Q: What chemical problem does this site pose? The target is an AAA-ATPase-like domain-containing protein from Weeksellaceae.

The target sequence is: MKNFKLIDFLETKPETSAYYYTDKGFLKYDKFTRSFYDENNSSPKVKYWFDEIKTFEDSSKVLIKYLCKKHHPHTTVIVTSTNSELLEGTKSTGKVLEFLKD

The starting antibody Fv is: VH: EVQLVQSGAEVKKPGSSVKVSCKASGYSLTDFMMHWVRQAPGQSLEWIGYIVPVDGDTDYNQKFKNRATLTVDNPTNTAYMELSSLRSEDTAFYYCVNHKPYEFYWGQGTLVTVSS VL: DIQLTQSPSTLSASVGDRVTITCRASESLDDEGENMLTWFQQKPGKAPKLLMYANYKLQSGVPSRFSGSGSGTEFTLTISSLQPDDFATYYCQQFLNPPYSFGQGTKVEVK

A model of the two together, with the target as the first chain:
């Protein structure tokens, strides 16, 4: 079940152009005109909209896309509660299996 | 049909203010973002700012930020642009422009002439 | 601020000619695969009117002889066969980021 946060439209508008659930239905927000539109391109007076609470997977995809843009397969991001570090591997052994017990 | 009708031409002295009106008919201004744009005679177009009628949110070209004021009166379906401390270089046609995705509608323009 | 430069500034052409107008932006106008650039046509003594939204979407009633191409920082408006009604000044405008700047215009006039 996806989790949603109810947001007052007059206080906070969406940051991206996308479809959102609102008190006026499932409408497309256009960030350039800063309004919601229905299928007829009319703008209902939205009071509230619902933002999906981002999952770990959703947030992780933003970082993964950034790493892929660098085109380096051994780049790693380590995230803690207080920081993040972008690391670039300079050496790797691959898997070392010779010390494993059977 | 969607129509934007602007107030008539104005002649102003330097240092004064002008307020141009823009009345929509056939639709509600709240369906659109409202831009204001000017064009000096024989010159290109220059963006002044926008207002979002539903919440009064505005943004201004820095060039006009302390002199231009954009407002909307939703009951009369009319937008206003006020420009203060007028100078001769403010002589231009002033346009209101409705914008929603895939649509732009321009008012007929209002000539504001600033001369002593 | 994003600057738009149109070329040529003036273009002399005859009815039937293929006309090409270029708009170059100082930075990319791409937003998730869409070009935030719009073309307007203006005739003398008249307000501009929308010709093409986002460099591809023709306004209702605009003839199919108008087309857009390009992406990123360079955009082209093409009139495949110029008609008498097409002698006008053409402007590009970006609506990616304020201030929503215009190109300086391209006047298409009778040769």
């Amino acid at each position: 079940m996806k989790n949603f946060k109810l947001i007052d439209f007059l206080e906070t508008k969406p940051e991206t152009s996308a479809y959102y659930y609102t008190d006026k239905g499932f409408l497309k927000y256009d960030k350039f005109t800063r309004s919601f539109y229905d299928e007829n391109n009319s703008s209902p007076k939205v009071k509230y909209w619902f933002d999906e609470i981002k999952t770990f997977e959703d947030s992780s995809k933003v970082l993964i896309k950034y790493l892929c843009k660098k085109h380096h397969p051994h780049t790693t991001v380590i995230v803690t509660s207080t920081n993040s570090e972008l690391l670039e591997g300079t050496k790797s052994t691959g898997k070392v299996l010779e010390f494993l017990k059977d | 049909e969607v129509q934007l009708v602007q107030s008539g031409a104005e002649v102003k002295k330097p240092g004064s203010s002008v307020k141009v009106s823009c009345k929509a008919s056939g639709y509600s201004l709240t369906d659109f973002m409202m831009h204001w744009v000017r064009q000096a005679p024989g010159q290109s177009l220059e963006w002044i700012g926008y207002i979002v009628p539903v919440d009064g949110d505005t943004d201004y070209n820095q060039k006009f930020k302390n002199r231009a004021t954009l407002t909307v009166d939703n009951p009369t379906n009319t937008a206003y642009m006020e420009l203060s401390s007028l100078r001769s270089e403010d002589t231009a046609f002033y346009y209101c422009v409705n914008h929603k995705p895939y649509e732009f509608y321009w008012g007929q323009g209002t000539l504001v002439t600033v001369s002593s | 601020d994003i600057q738009l430069t149109q070329s040529p500034s003036t273009l002399s052409a005859s009815v039937g000619d293929r006309v090409t107008i270029t708009c170059r932006a100082s930075e990319s106008l791409d937003d998730e695969g869409e070009n935030m650039l719009t073309w307007f046509q203006q005739k003398p003594g008249k307000a501009p009117k929308l010709l093409m939204y986002a460099n591809y979407k023709l306004q209702s009633g605009v003839p199919s002889r108008f087309s857009g191409s390009g992406s990123g920082t360079e955009f082209t408006l093409t009139i495949s066969s110029l008609q008498p009604d097409d002698f006008a000044t053409y402007y590009c405008q970006q609506f990616l980021n304020p201030p929503y700047s215009f190109g300086q215009g391209t006047k298409v006039e009778v040769k």

A: The binder must fit a surface of strands and loops where lysines, an arginine and an aspartate lie among aromatic and polar side chains. Burying charged or polar groups costs hydration, which new partners must repay. All structures and binding effects here are computed rather than measured, and may be mistaken. Numbering runs sequentially along each chain, and the baseline is the best design so far.

Q: True or false: heavy-chain P101K with light-chain M36Y would boost predicted affinity.

A: False; predicted affinity falls sharply. Heavy-chain Pro101 rests against target Asp30 and Tyr37, with a backbone hydrogen bond to Asn41, while light-chain Met36 meets target Phe32. The variant has no reliable placement, and neither substitution can be blamed separately.

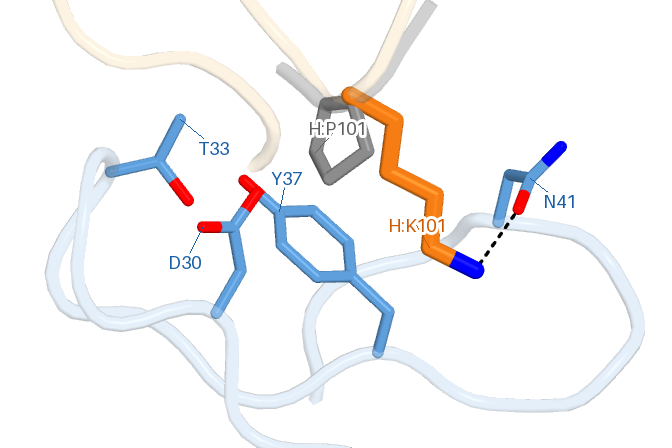
Heavy-chain P101K near target Asp30, Tyr37 and Asn41, with the old side chain gray, the new one orange and target residues blue. Only one of the repeated predictions is pictured each time, with dashes for its possible hydrogen bonds; the description keeps to bonds found in a majority of the models.

Q: Is predicted binding worse or better with heavy-chain V52N/E103T and light-chain L96A/Y100D?

A: Much worse. Heavy-chain Val52 lies against target Arg34 and Glu103 hydrogen-bonds to target Asn41, while light-chain Leu96 and, faintly, Tyr100 touch target Phe32. Disturbing these patches together leaves the complex too uncertain to interpret.

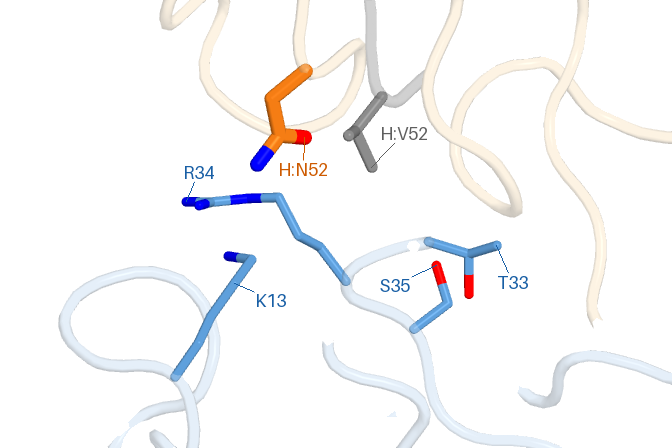
Heavy-chain V52N near target Thr33, Arg34 and Ser35.

Q: How would heavy-chain D55Y change modelled engagement with the target?

A: It strengthens modelled engagement and becomes the baseline. In CDR-H2, Asp55 forms a salt bridge with target Lys13. Tyrosine instead nestles against target Phe9, Leu10 and Lys45 and hydrogen-bonds to the Val46 backbone. Burying a ring while satisfying a backbone group apparently outweighs losing both that salt bridge and the one between heavy-chain Asp57 and target Arg34.

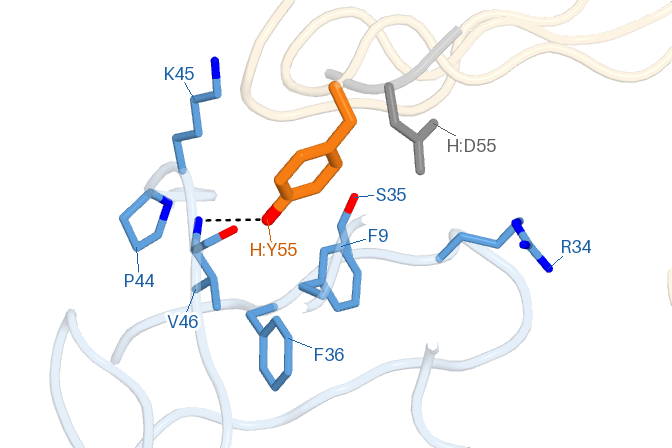
Heavy-chain D55Y near target Phe9, Pro44, Lys45 and Val46.

Q: Does heavy-chain V52A confer improved recognition in the prediction?

A: No, predicted recognition worsens greatly, and no dependable binding mode emerges. Val52 now only grazes target Thr33, Arg34 and Ser35, so its contacts hardly explain the loss. Its branched side chain may support the shape of CDR-H2.

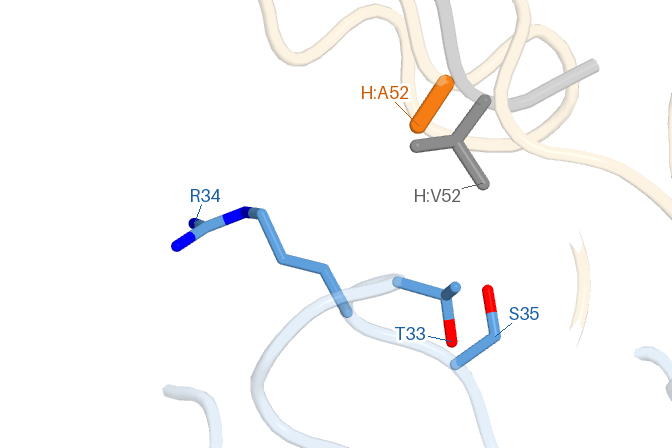
Heavy-chain V52A beside target Thr33, Arg34 and Ser35.

Q: Identify the impact of heavy-chain D31N/V52W/H99A/P101R on computed binding strength.

A: Computed strength decreases steeply. In the baseline, heavy-chain Asp31 hydrogen-bonds to the target's Ser43 backbone, His99 leans on target Thr33, and Val52 and Pro101 sit as described. Two small residues grow bulky and a ring disappears, but without a credible complex the cause stays unresolved.

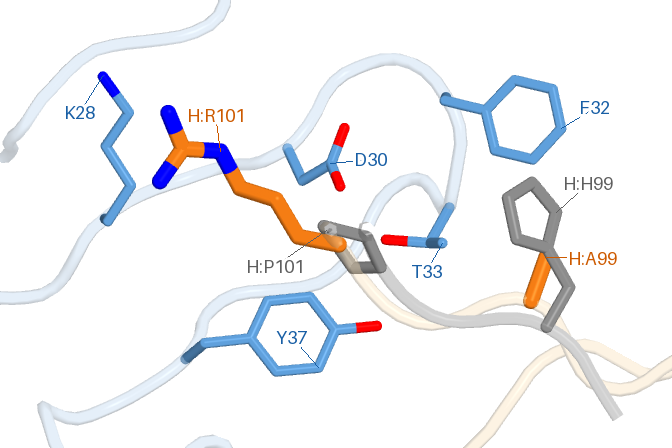
Heavy-chain P101R and H99A near target Asp30, Thr33 and Tyr37.

Q: Is the light-chain E34K/M36A/Y56G/Y100H variant expected to bind more tightly or more loosely than the baseline?

A: More loosely, by prediction. Light-chain Ala36 still meets target Phe32, but His100 loses tyrosine's slight touch on it. Positions 34 and 56 have no lasting target contact before or after. Thinner cover around Phe32 could matter, though no substitution is isolated.

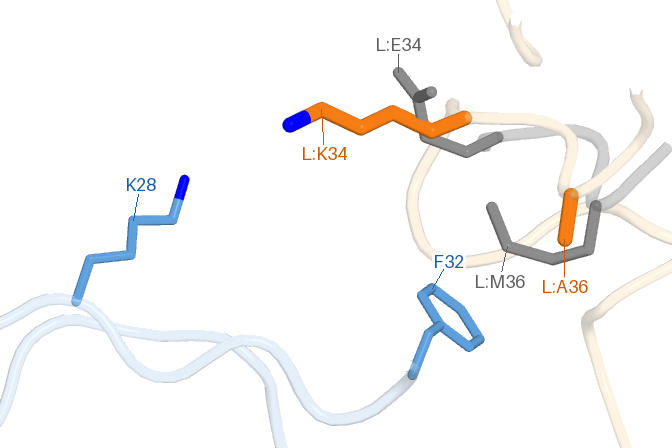
Light-chain M36A and E34K near target Lys28 and Phe32.

Q: True or false: heavy-chain Y50K with light-chain E32R/M36I/L96P would raise predicted affinity.

A: False; predicted affinity drops a long way, and the binder cannot be placed with confidence. Heavy-chain Tyr50 lies along target Arg34 and hydrogen-bonds to it, so lysine could bring like charges together. On the light chain, Glu32 brushes target Thr16, and Met36 and Leu96 flank target Phe32. Any of these substitutions could contribute.

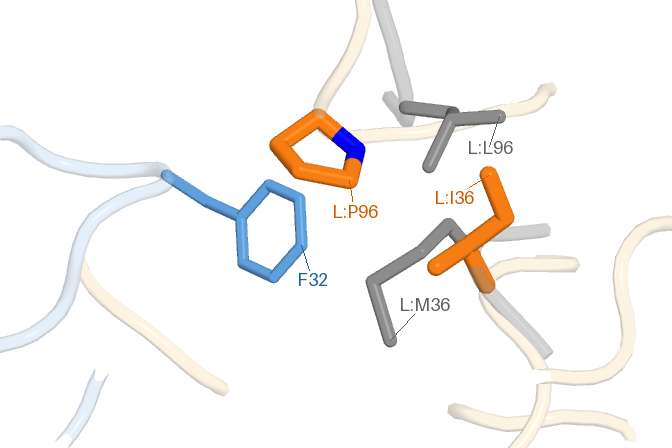
Light-chain L96P and M36I near target Phe32, with the variant laid onto the earlier design's pose.

Q: Is modelled binding worse or better with heavy-chain V54I/Y55D?

A: Worse. Ile54 meets target Lys45 just as valine does. Asp55 keeps contact with target Leu10 and recovers its salt bridge to Lys13, and heavy-chain Asp57 pairs with target Arg34 again. However, tyrosine's contacts with Phe9, Lys45 and the Val46 backbone vanish. Since this reverses the earlier gain, the missing ring is the likely cause.

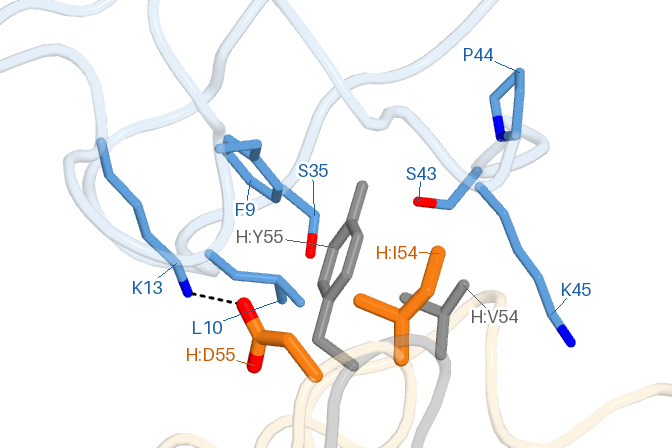
Heavy-chain Y55D and V54I near target Phe9, Leu10, Lys13 and Lys45.

Q: How would heavy-chain P101N alter predicted engagement?

A: It weakens predicted engagement. Asparagine hydrogen-bonds to target Asn41 but gives up proline's fit against Asp30 and Tyr37. Heavy-chain Glu103 also loses its bond to Asn41, and light-chain Phe95 loses contact with target Phe32. Proline restricts the backbone, so these wider losses suggest that it holds CDR-H3 in shape.

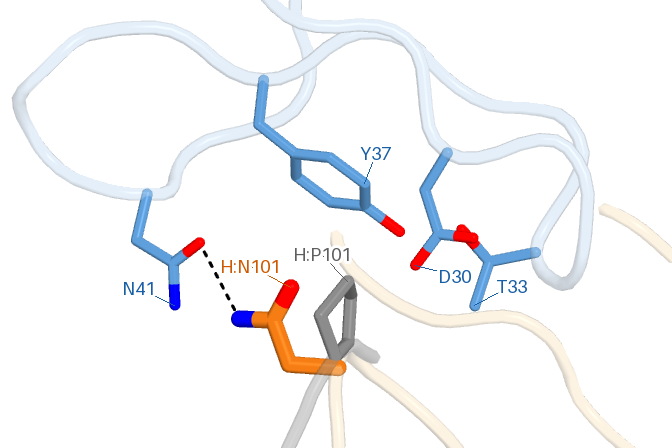
Heavy-chain P101N near target Asp30, Tyr37 and Asn41.

Q: Does heavy-chain M34S/P101M with light-chain Y56N/P98Y improve computed recognition?

A: No, computed recognition worsens. Heavy-chain Met101 keeps contact with target Asp30 and Tyr37 and reaches Lys28, while Tyr55 gains a hydrogen bond to the target's Pro44 backbone. Light-chain Tyr98 skims target Phe32, and the other two substituted positions make no regular target contact. Heavy-chain Glu103 again loses its bond to target Asn41, consistent with a loop that needs proline, though the combination prevents firm attribution.

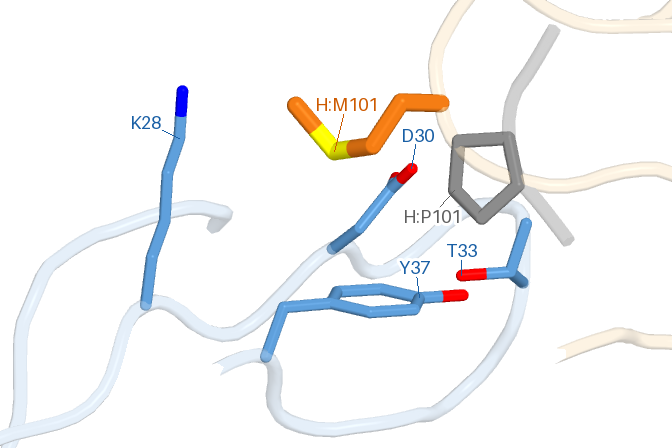
Heavy-chain P101M near target Lys28, Asp30 and Tyr37.

Q: Identify the effect of heavy-chain M33N with light-chain M36L on predicted binding strength.

A: Predicted strength decreases greatly. Heavy-chain Met33 spans target Thr33 and Arg34; asparagine stays on Thr33 and bonds to its backbone but leaves Arg34, which gains a salt bridge from heavy-chain Asp59. Light-chain Leu36 still touches target Phe32, but Phe95 no longer does. The new polar contacts seem poor compensation for lost nonpolar ones, whichever substitution is responsible.

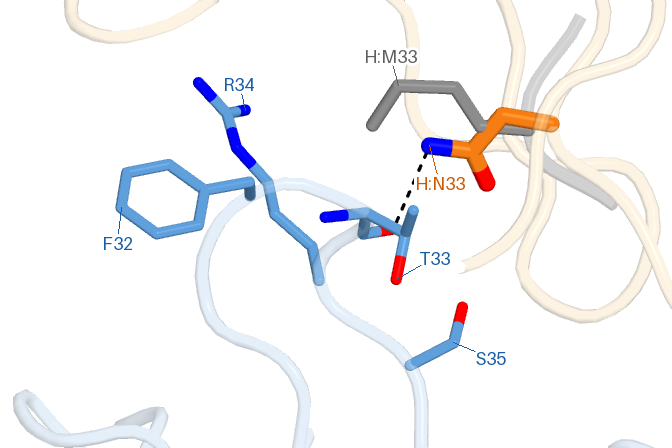
Heavy-chain M33N near target Thr33 and Arg34.

Q: With heavy-chain P101K alone, is modelled binding tighter or looser than the baseline's?

A: Looser. Lysine might seem a natural partner for target Asp30, yet it only brushes Asp30 and Thr33 and abandons Tyr37. As with asparagine, heavy-chain Glu103 loses its bond to target Asn41 and light-chain Phe95 parts from target Phe32. Loop shape appears to matter more here than a complementary charge.

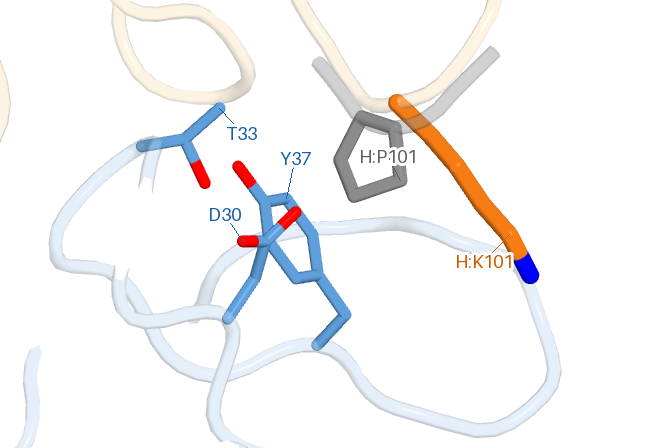
Heavy-chain P101K beside target Asp30, Thr33 and Tyr37.

Q: True or false: heavy-chain D57E with light-chain M36P would lift predicted affinity.

A: True, predicted affinity goes up, and both substitutions are carried forward. Heavy-chain Asp57 pairs with target Lys13 in the outgoing baseline. Glutamate, one carbon longer, instead lies against target Arg34 and forms a salt bridge with it. Light-chain Pro36 preserves contact with target Phe32 and may stiffen CDR-L1. Either or both could supply the gain.

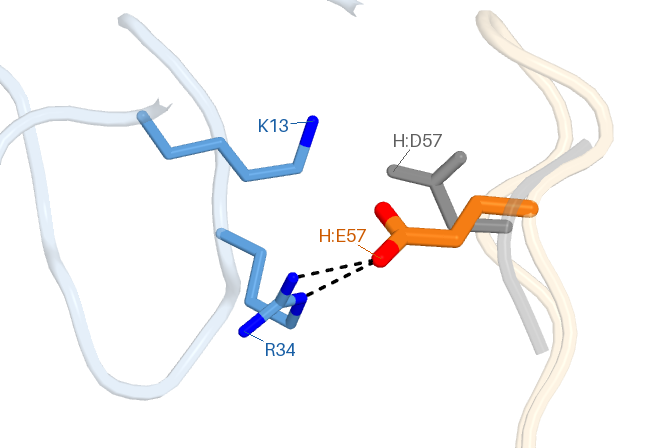
Heavy-chain D57E near target Lys13 and Arg34.

Q: Is predicted binding worse or better with heavy-chain L29I?

A: Neither; it is about unchanged, so the baseline stays. Neither side chain makes sustained contact with the target at this CDR-H1 position, and the similar hydrophobic bulk is presumably tolerated.

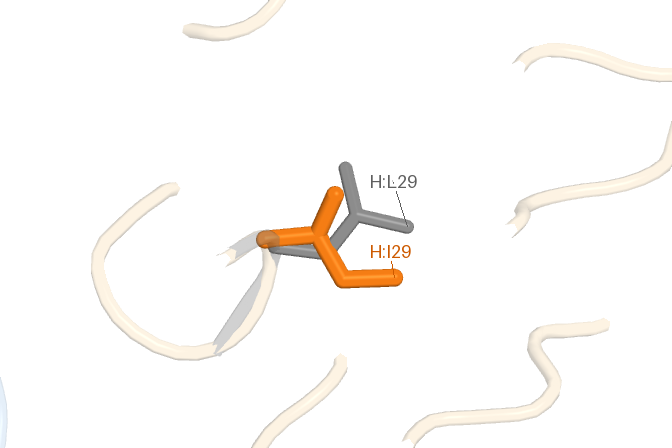
Heavy-chain L29I, with no target residue close enough to be drawn.

Q: How would heavy-chain M34S/V54L/E103I with light-chain E34K change computed engagement?

A: It strengthens computed engagement, and all four substitutions enter the baseline. Heavy-chain Leu54 keeps valine's contact with target Lys45 and extends to Ser43. Ile103 gives up glutamate's hydrogen bond to target Asn41, but the Pro101 backbone bonds to Asn41 instead. Heavy-chain position 34 stays off the interface.

There are apparent costs: heavy-chain Tyr50 no longer lies snugly along target Arg34, and light-chain Lys34 trades a faint touch on target Phe32 for a place near the like-charged Lys28. Leucine's reach may help, but the gain belongs to the set.

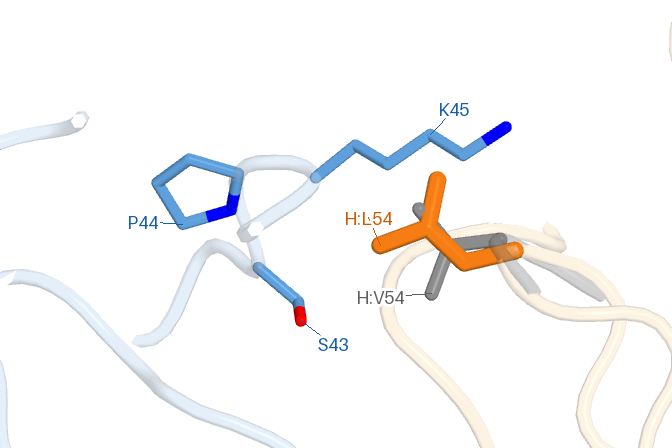
Heavy-chain V54L near target Ser43, Pro44 and Lys45.

Q: Does heavy-chain Y55L give better predicted recognition?

A: No, predicted recognition worsens drastically. Tyr55 fits against target Phe9, Leu10 and Lys45 and hydrogen-bonds to the backbone of Pro44 and Val46. Leucine makes only glancing contact with Phe9, Leu10, Lys13 and Arg34. Taken with the aspartate results, this suggests that the spot needs both aromatic reach and a polar tip.

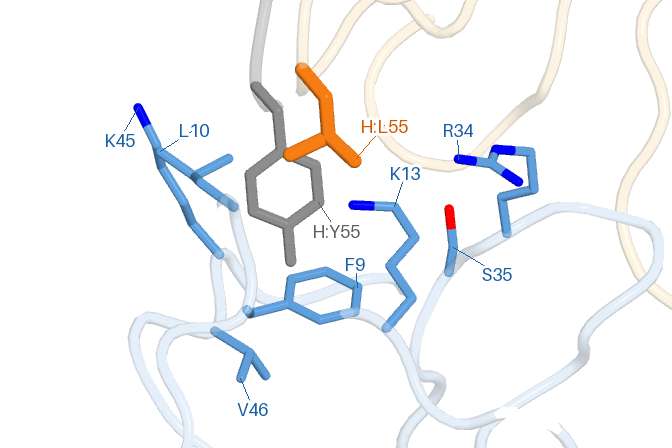
Heavy-chain Y55L near target Phe9, Leu10, Lys45 and Val46.

Q: Identify the impact of heavy-chain K100L on modelled binding strength.

A: Modelled strength decreases severely, leaving no trustworthy arrangement of the complex. Lys100 lies against target Tyr37 and Asn41 and hydrogen-bonds to the Asn41 backbone. Leucine is shorter, branched and lacks a side-chain donor, so it probably cannot reproduce that fit.

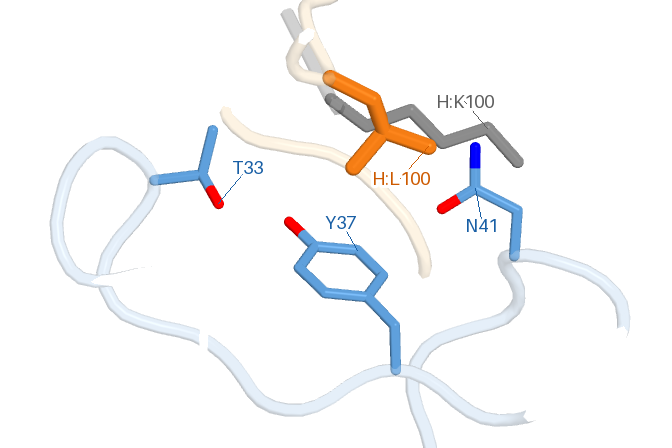
Heavy-chain K100L near target Tyr37 and Asn41, with the variant laid onto the earlier design's pose.

Q: Which design is best overall?

A: The one carrying heavy-chain M34S/V54L/D55Y/D57E/E103I and light-chain E34K/M36P. It is predicted to bind far better than the start, with a confidently modelled interface.

Its sequence is: VH: EVQLVQSGAEVKKPGSSVKVSCKASGYSLTDFMSHWVRQAPGQSLEWIGYIVPLYGETDYNQKFKNRATLTVDNPTNTAYMELSSLRSEDTAFYYCVNHKPYIFYWGQGTLVTVSS VL: DIQLTQSPSTLSASVGDRVTITCRASESLDDEGKNPLTWFQQKPGKAPKLLMYANYKLQSGVPSRFSGSGSGTEFTLTISSLQPDDFATYYCQQFLNPPYSFGQGTKVEVK

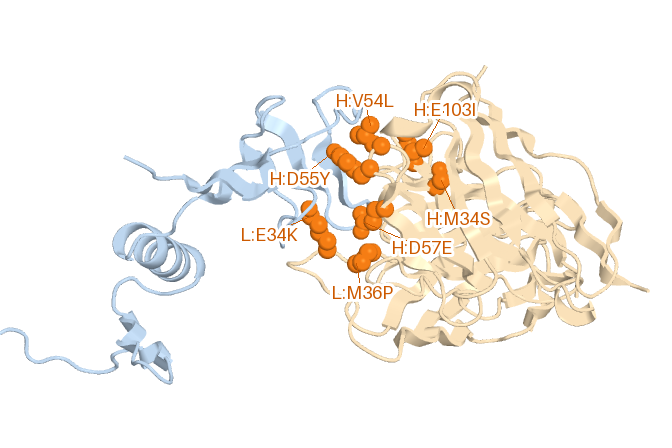
The whole final complex, with the target pale blue, the binder pale orange and side chains that differ from the start as orange spheres.

Q: What does this target want from a binder?

A: The predictions most clearly favor tyrosine at heavy-chain 55, reaching target Phe9, Leu10 and Lys45 while bonding to the nearby backbone. They also favor heavy-chain Lys100 and Pro101 against target Tyr37 and Asn41, and valine at heavy-chain 52 despite its light contact.

With support only from combined substitutions, they favor heavy-chain Met33, Tyr50 and an acidic Glu57 around target Arg34, a nonpolar Leu54 beside target Ser43 and Lys45, and nonpolar cover for target Phe32 from light-chain Pro36 and Phe95. Heavy-chain Asp31 and His99 hold target Ser43 and Thr33 respectively, and light-chain Asp31 pairs with target Lys31, though none is tested alone.

On the heavy chain, the predictions argue against replacing Pro101, trimming Val52, removing the charged tip of Lys100, or trading Tyr55 for either a salt bridge or a simple aliphatic side chain.